Designing a nanobody against a DUF7683 domain

The surface this nanobody covers is a patch of beta strands and neighbouring loops on a DUF7683 domain-containing protein from Bacteroidota. It mixes exposed aromatic and other nonpolar side chains with several acidic ones. All structures and binding effects here are predicted by a model, and none should be taken as an experimental result.

Target sequence: METEVQRLISWFDKETDSLISEYNIEVLISLDELKTIFDPYPDDPLMYMVYDISPEIGVSLNKYFPFSFDFEKYSYQLDCFTAGT

Starting nanobody (VHH, 124 residues): QVQLVESGGSLVQPGGSLRLSCAASGRSIYLYGMGWFRQAPGKEREFVAAISGGRARTNYADSAKGRFTLSRDNTKNTVYLQMNSLKPDDTAVYYCAAFLPRQREVTVEEVNYWGQGTQVTVSS

Here is the predicted structure of the unmutated complex.
Amino acid sequence: METEVQRLISWFDKETDSLISEYNIEVLISLDELKTIFDPYPDDPLMYMVYDISPEIGVSLNKYFPFSFDFEKYSYQLDCFTAGT
Amino acid sequence: QVQLVESGGSLVQPGGSLRLSCAASGRSIYLYGMGWFRQAPGKEREFVAAISGGRARTNYADSAKGRFTLSRDNTKNTVYLQMNSLKPDDTAVYYCAAFLPRQREVTVEEVNYWGQGTQVTVSS
Repeated sequence: METEVQRLISWFDKETDSLISEYNIEVLISLDELKTIFDPYPDDPLMYMVYDISPEIGVSLNKYFPFSFDFEKYSYQLDCFTAGT
Repeated sequence: QVQLVESGGSLVQPGGSLRLSCAASGRSIYLYGMGWFRQAPGKEREFVAAISGGRARTNYADSAKGRFTLSRDNTKNTVYLQMNSLKPDDTAVYYCAAFLPRQREVTVEEVNYWGQGTQVTVSS
């Protein structure tokens, strides 16, 4: 049973597809705010699925918190993981 | 909603190899955590391997590490488990699983969708 989640930005090297790092944004932006930015899938009301972060979405996220995107080098996604062990 | 169908379970000799497939329908597996569990007779279902959604991370149970490889083909909406160096202890029904939210360490209670299972038997 899932009880808590952590939402985070994950980014990956475009050439190698390797995970570079994660940045936890749970305390920086609310689910309701994320919903306005990402316009989530109708069957995913809690935004548990993966959402790719486009440059336009990156600009919108930066209205809520500072983050240095480099879309030339990296691919970005919004992840939602359980707090789980 | 996602529906999962496993295939590829068979009888193999010790030391042999087998590739399991899990074909998904209804939604893209890119969006989900995906994984494999197994259940031997008289034992509880146990974790084998998982891959996170999106650009992905994999993790393996200690019993699978080094012998089993999980991979994903998003264009066929299918997850694979390549099993090498099989042992009699690997005999079990293998189940494909999908889960949200994605877990770093996946438990049976956190799985949202199961396949019906495919039997792997390693001759003793």

Residues are numbered sequentially along each chain, not by an antibody scheme. The target's strands contribute F12, E22 and a stretch from S75 to T82, while its loops supply Y41, D43, Y48, M49 and V50, among others. At the start, the nanobody's CDR1 lies against target Y41 and M49, and CDR2 reaches across the strands. CDR3 runs beside target C80 to T82, forming backbone hydrogen bonds there. Each design is made from the running best and compared with it, and every substitution is in the nanobody.

1. G53R reduces predicted binding. This CDR2 glycine only grazes target V50 and Q77, and with arginine in its place the model cannot settle on a pose. An acidic target might seem to welcome another positive charge, but glycine often sits where there is little room, so crowding is a plausible cause.

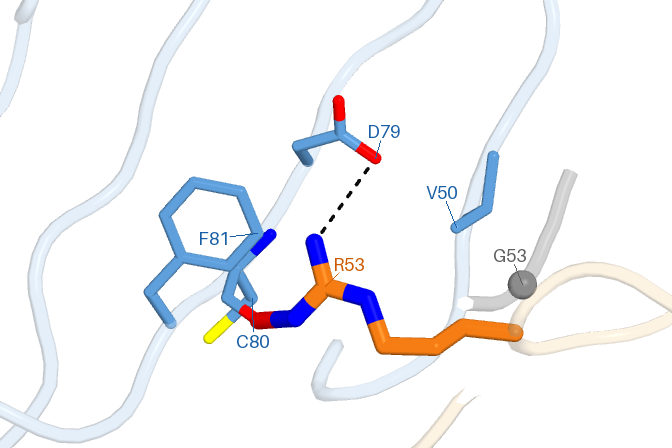
G53R near target V50, D79, C80 and F81, with the old side chain in gray, the new one in orange and target residues in blue. In every panel, a dashed line is a polar contact in that particular model; only those that persist from model to model count as bonds in the text.

2. With L31I in CDR1, computed binding goes down. Leucine packs against target Y41 and M49, whereas isoleucine keeps only M49. Elsewhere, nanobody Y32 loses target M49, and target C80 loses its packing with nanobody P101 and its backbone hydrogen bond with R102. Isoleucine is just as greasy but branches closer to the backbone, which suggests that shape matters here.

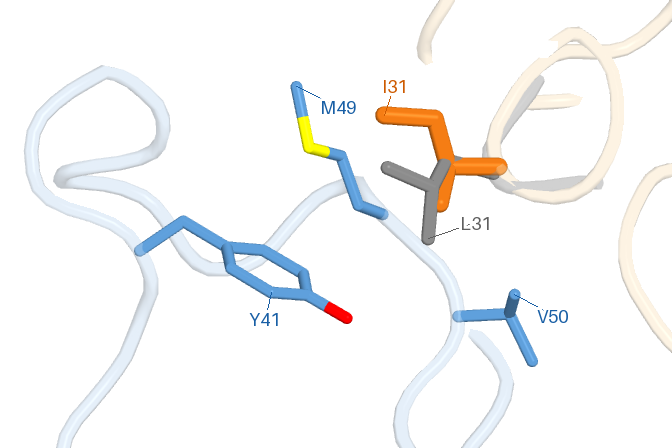
L31I beside target Y41, M49 and V50.

3. R55K leaves predicted binding essentially unchanged. In CDR2, lysine preserves arginine's salt bridge with target D17, its packing on F12 and Q77, and its backbone hydrogen bond to Q77. Only the packing on target S75 goes. Either long, positive side chain appears to serve, and the starting design remains the running best.

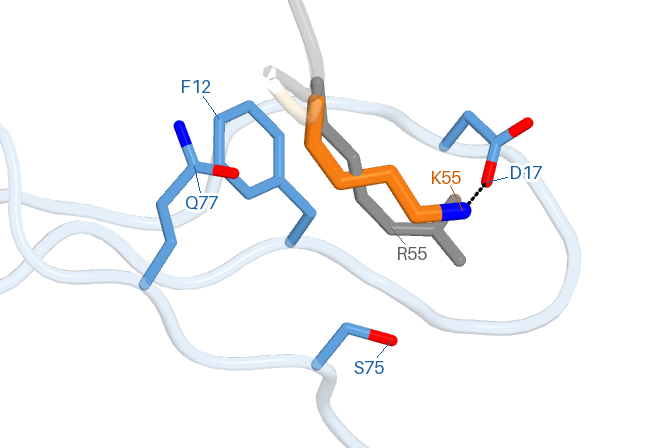
R55K among target F12, D17, S75 and Q77.

4. For R27Y+L31E+Q103E, predicted binding is reduced. No reliable pose emerges, so only the old contacts are known. In CDR1, R27 pairs with target D43 and rests on M49, while L31 packs on target Y41 and M49. In CDR3, Q103 lies against target T82. Removing a positive charge and adding negative ones probably suits this acidic surface poorly, though no single substitution can be blamed.

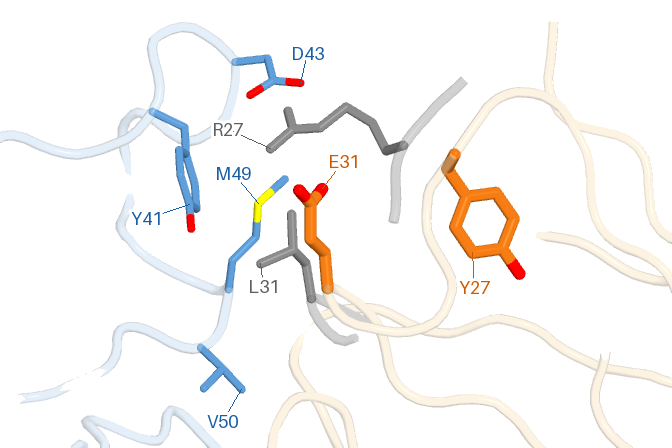
L31E and R27Y, shown with target Y41, D43, M49 and V50.

5. L100R+R102M+V106L, all in CDR3, improves predicted binding and becomes the running best. R100 packs on target Y48 and M49 as leucine did, while bringing a positive charge toward the loop bearing target D43 and D44. M102 gives up arginine's salt bridge with target D79 and its packing on V50 and D79, but retains the packing on F81 and the backbone hydrogen bonds with C80 and T82. Position 106 has no lasting target contact before or after. The charge may be better placed at 100 than at 102, but the gain belongs to the set as a whole.

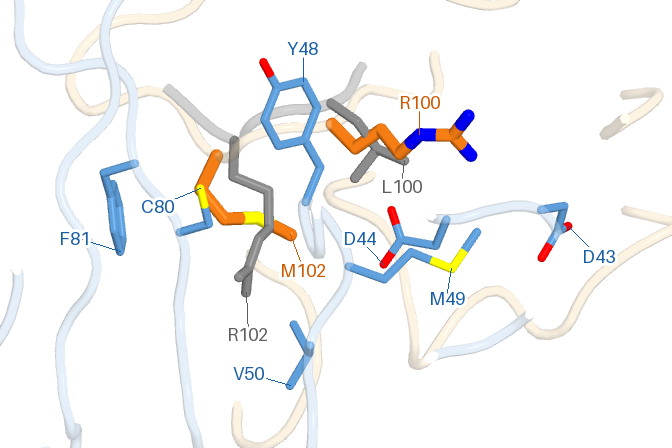
R102M and L100R, with target D43, D44, Y48, M49, V50, C80 and F81.

6. Computed binding goes down with P101L. The CDR3 proline nestles against target V5, Y48, C80, F81 and T82. Leucine touches all of these and adds target T3, yet neighbouring nanobody M102 loses its backbone hydrogen bond with target C80. Proline's ring restricts the backbone and may hold the loop in a shape that pairs with the target strand, a job that extra packing would not replace.

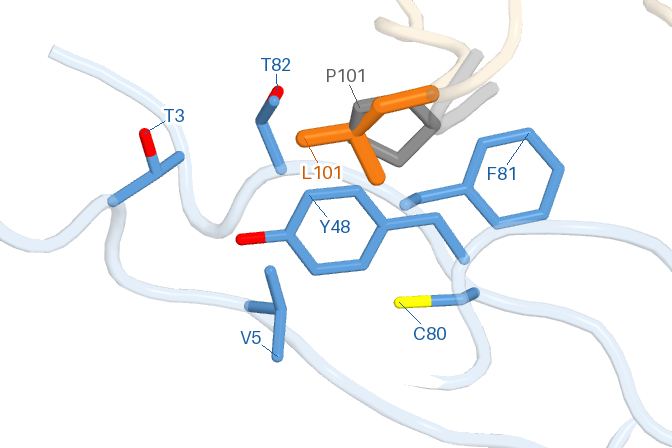
P101L against target T3, V5, Y48, C80, F81 and T82.

7. L31R+M102R+N112D sharply reduces predicted binding. The model finds no convincing placement for this design. It swaps the leucine on target Y41 and M49 for a charged residue, restores arginine beside target F81, and adds an acid at a CDR3 position with no regular target contact. Since the starting design accommodates R102, the change at 31 is a reasonable suspect, but it is not tested alone.

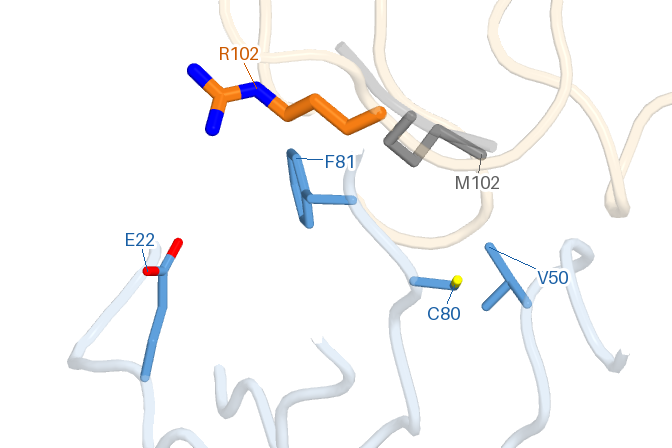
M102R, with the variant laid onto the earlier design's pose, near target E22, V50, C80 and F81.

8. Predicted binding is reduced by P101H. Histidine keeps contact with target Y48, C80 and T82 but loses V5 and F81, and nanobody R27 and R100 both slip off target M49. Histidine and leucine differ in polarity, yet each is larger than proline and lacks its backbone constraint. A compact, rigid residue seems to fit this spot better.

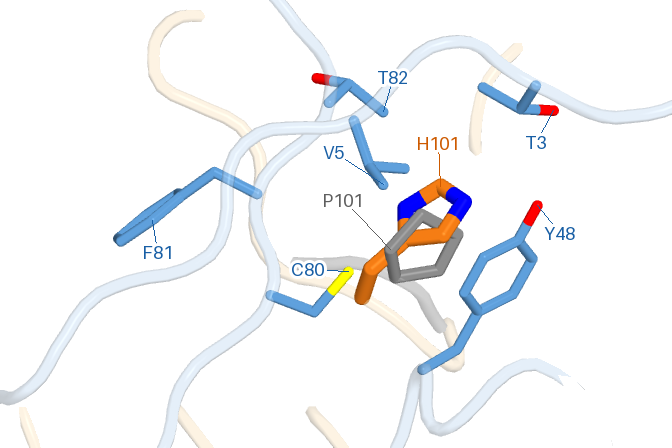
P101H surrounded by target T3, V5, Y48, C80, F81 and T82.

9. With S52T in CDR2, computed binding goes up. Serine makes no persistent contact with the target, whereas threonine packs on target F81. Threonine keeps the hydroxyl and adds a methyl group, which probably fills a small gap beside the aromatic ring. The substitution joins L100R+R102M+V106L in the running best.

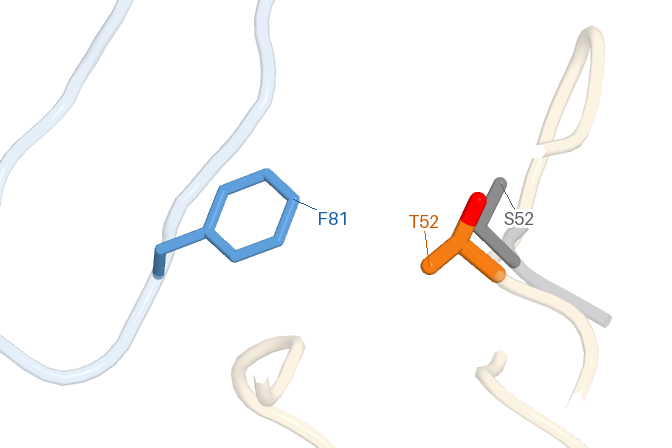
S52T next to target F81.

10. R57Y sends computed binding steeply down. This CDR2 arginine forms salt bridges with target E22 and D79, hydrogen bonds to S10, and packs on L19 and F81. Tyrosine retains only the L19 contact. The site appears to need arginine's combination of a flexible stem for packing and a charged tip for the acids, which a neutral ring cannot supply.

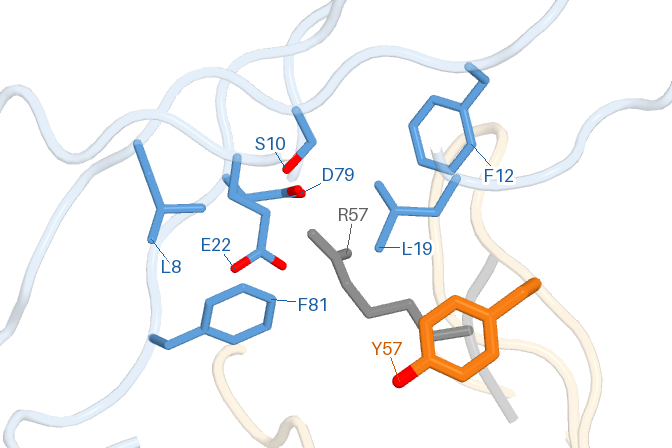
R57Y with target L8, S10, F12, L19, E22, D79 and F81.

11. After R104K in CDR3, predicted binding is greatly reduced. Both arginine and lysine form a salt bridge with target E22 and pack on F81, so the contacts do not explain the drop. Arginine's flat guanidinium group may lie better against the ring or engage the acid more fully, but that is conjecture.

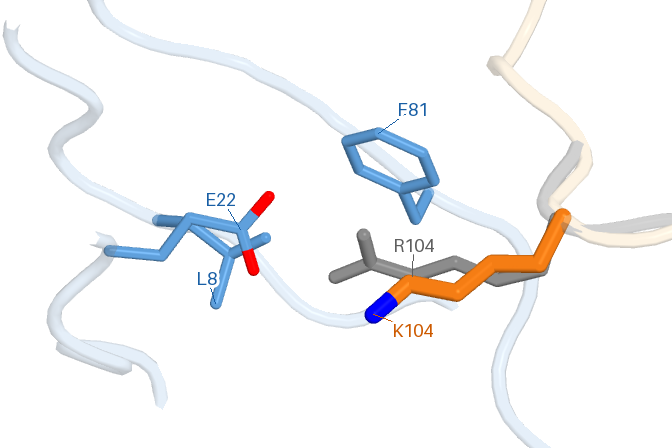
R104K near target L8, E22 and F81.

12. R55K, now on the updated running best, again leaves predicted binding about unchanged. Here arginine hydrogen bonds to target S75, and lysine trades that bond for a salt bridge with target D17. Both pack on target F12 and S75 and keep the backbone hydrogen bond to Q77. The exchange seems roughly even, and arginine stays.

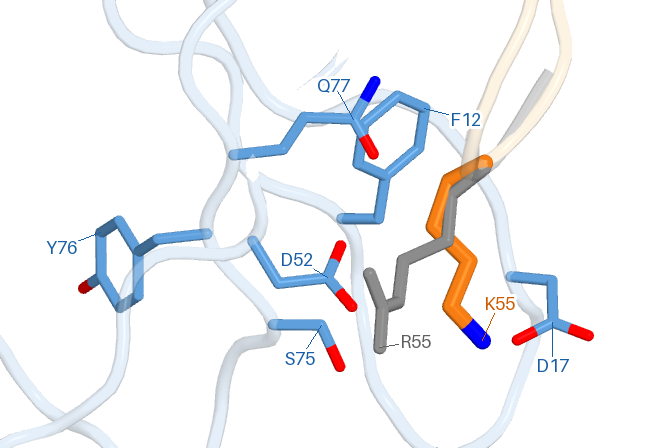
R55K alongside target F12, D17, D52, S75, Y76 and Q77.

13. Computed binding goes far down for G53T+R55G+R104K. No dependable pose is found. In the running best, G53 and R55 make backbone hydrogen bonds to target Q77, and R55 also contacts target F12 and S75. R104K, at target E22 and F81, causes a large predicted loss by itself, so this design cannot reveal what the CDR2 substitutions cost.

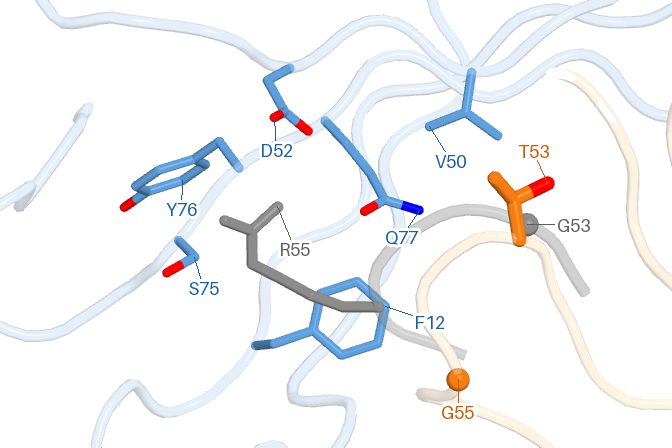
R55G and G53T, with the variant laid onto the earlier design's pose, beside target F12, V50, D52, S75, Y76 and Q77.

14. R27T+G54D+R104N greatly reduces predicted binding. The model's placement is again too uncertain to read. The design removes the arginines that pair with target D43 and E22 and pack on M49 and F81, and it puts an acid where a CDR2 glycine brushes target V50 and Q77. A poorer charge match is a plausible reason, as is losing arginine at 104, but the effects cannot be separated.

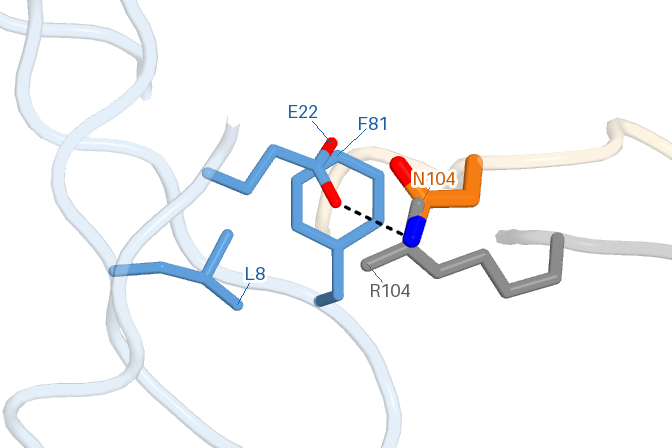
R104N, shown with target L8, E22 and F81.

15. With L31Q, computed binding goes down by a wide margin. Glutamine still packs on target Y41 and M49, but the backbone hydrogen bond that L31 now makes with target V50 disappears, as does the one from nanobody G53 to target Q77. A polar amide likely sits less well on this nonpolar patch. Together with L31I, this suggests that leucine's shape and greasiness help seat the surrounding loops.

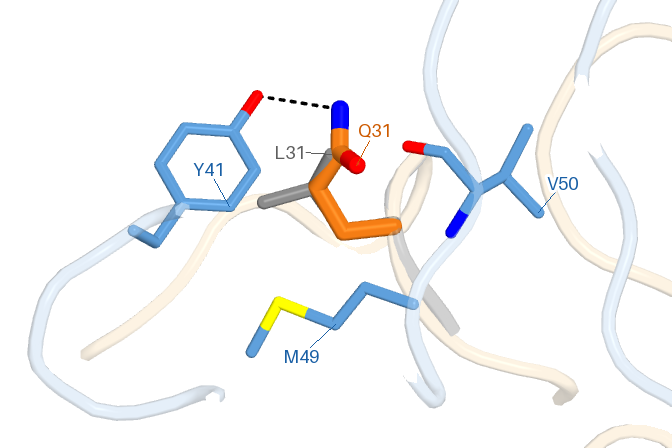
L31Q against target Y41, M49 and V50.

16. A56G improves predicted binding and is carried forward. The CDR2 alanine only skims target F12, and glycine skims F12 and Q77. Nanobody M102 gains packing on target C80, while R55 loses its packing on target S75. These small shifts do not clearly explain the gain, though glycine's backbone freedom may let the loop relax between R55 and R57.

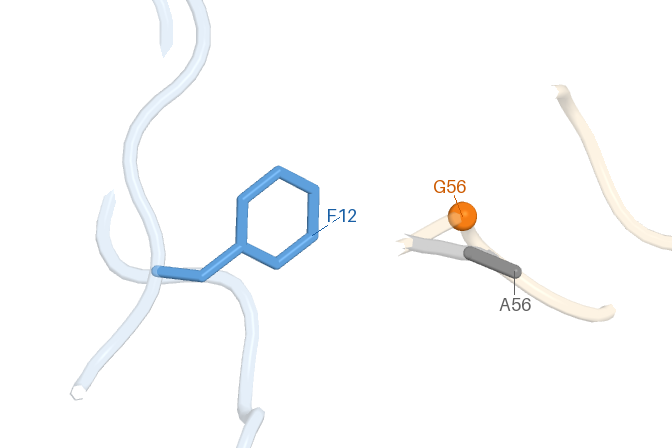
A56G beside target F12.

The best design overall combines S52T+A56G+L100R+R102M+V106L. Its predicted binding is greatly improved over the start, and the model is confident in its interface. In this complex, nanobody R100 forms a salt bridge with target D44 and a hydrogen bond to the backbone of D43, while still packing on Y48 and M49.

Final nanobody: QVQLVESGGSLVQPGGSLRLSCAASGRSIYLYGMGWFRQAPGKEREFVAAITGGRGRTNYADSAKGRFTLSRDNTKNTVYLQMNSLKPDDTAVYYCAAFRPMQRELTVEEVNYWGQGTQVTVSS

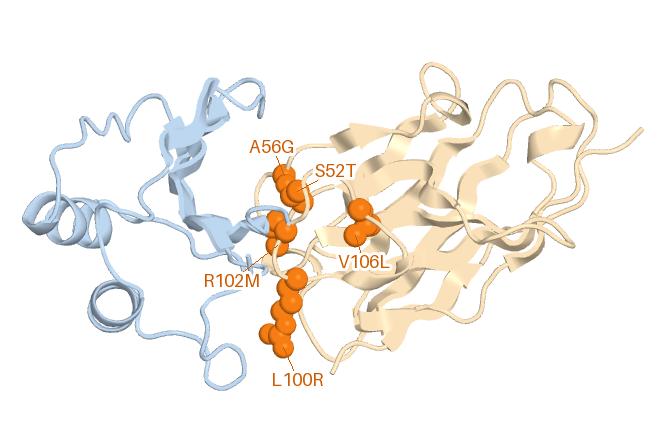
The whole final complex, with the target in pale blue, the nanobody in pale orange and side chains that differ from the start as orange spheres.

What does this target want from a binder? The predictions favor arginine at nanobody positions 57 and 104, where it can pair with target E22 and pack on F81, with R57 also reaching target D79. Position 55, near target F12 and D17, accepts arginine or lysine. They favor leucine at 31 against target Y41 and M49, and proline at 101, next to the CDR3 backbone that pairs with target C80 and T82. In CDR2, small residues fare well: threonine at 52 against target F81, and glycine at 53 and 56. Arginine at 100 and methionine at 102 are supported only as a set with leucine at 106.

The predictions argue against arginine at 53, tyrosine at 57, larger side chains at 101, and polar or beta-branched replacements at 31. Every design that adds an acidic residue also fares worse, although always alongside other substitutions. Even conservative swaps need care, since lysine for arginine makes little predicted difference at 55 and brings a large predicted loss at 104.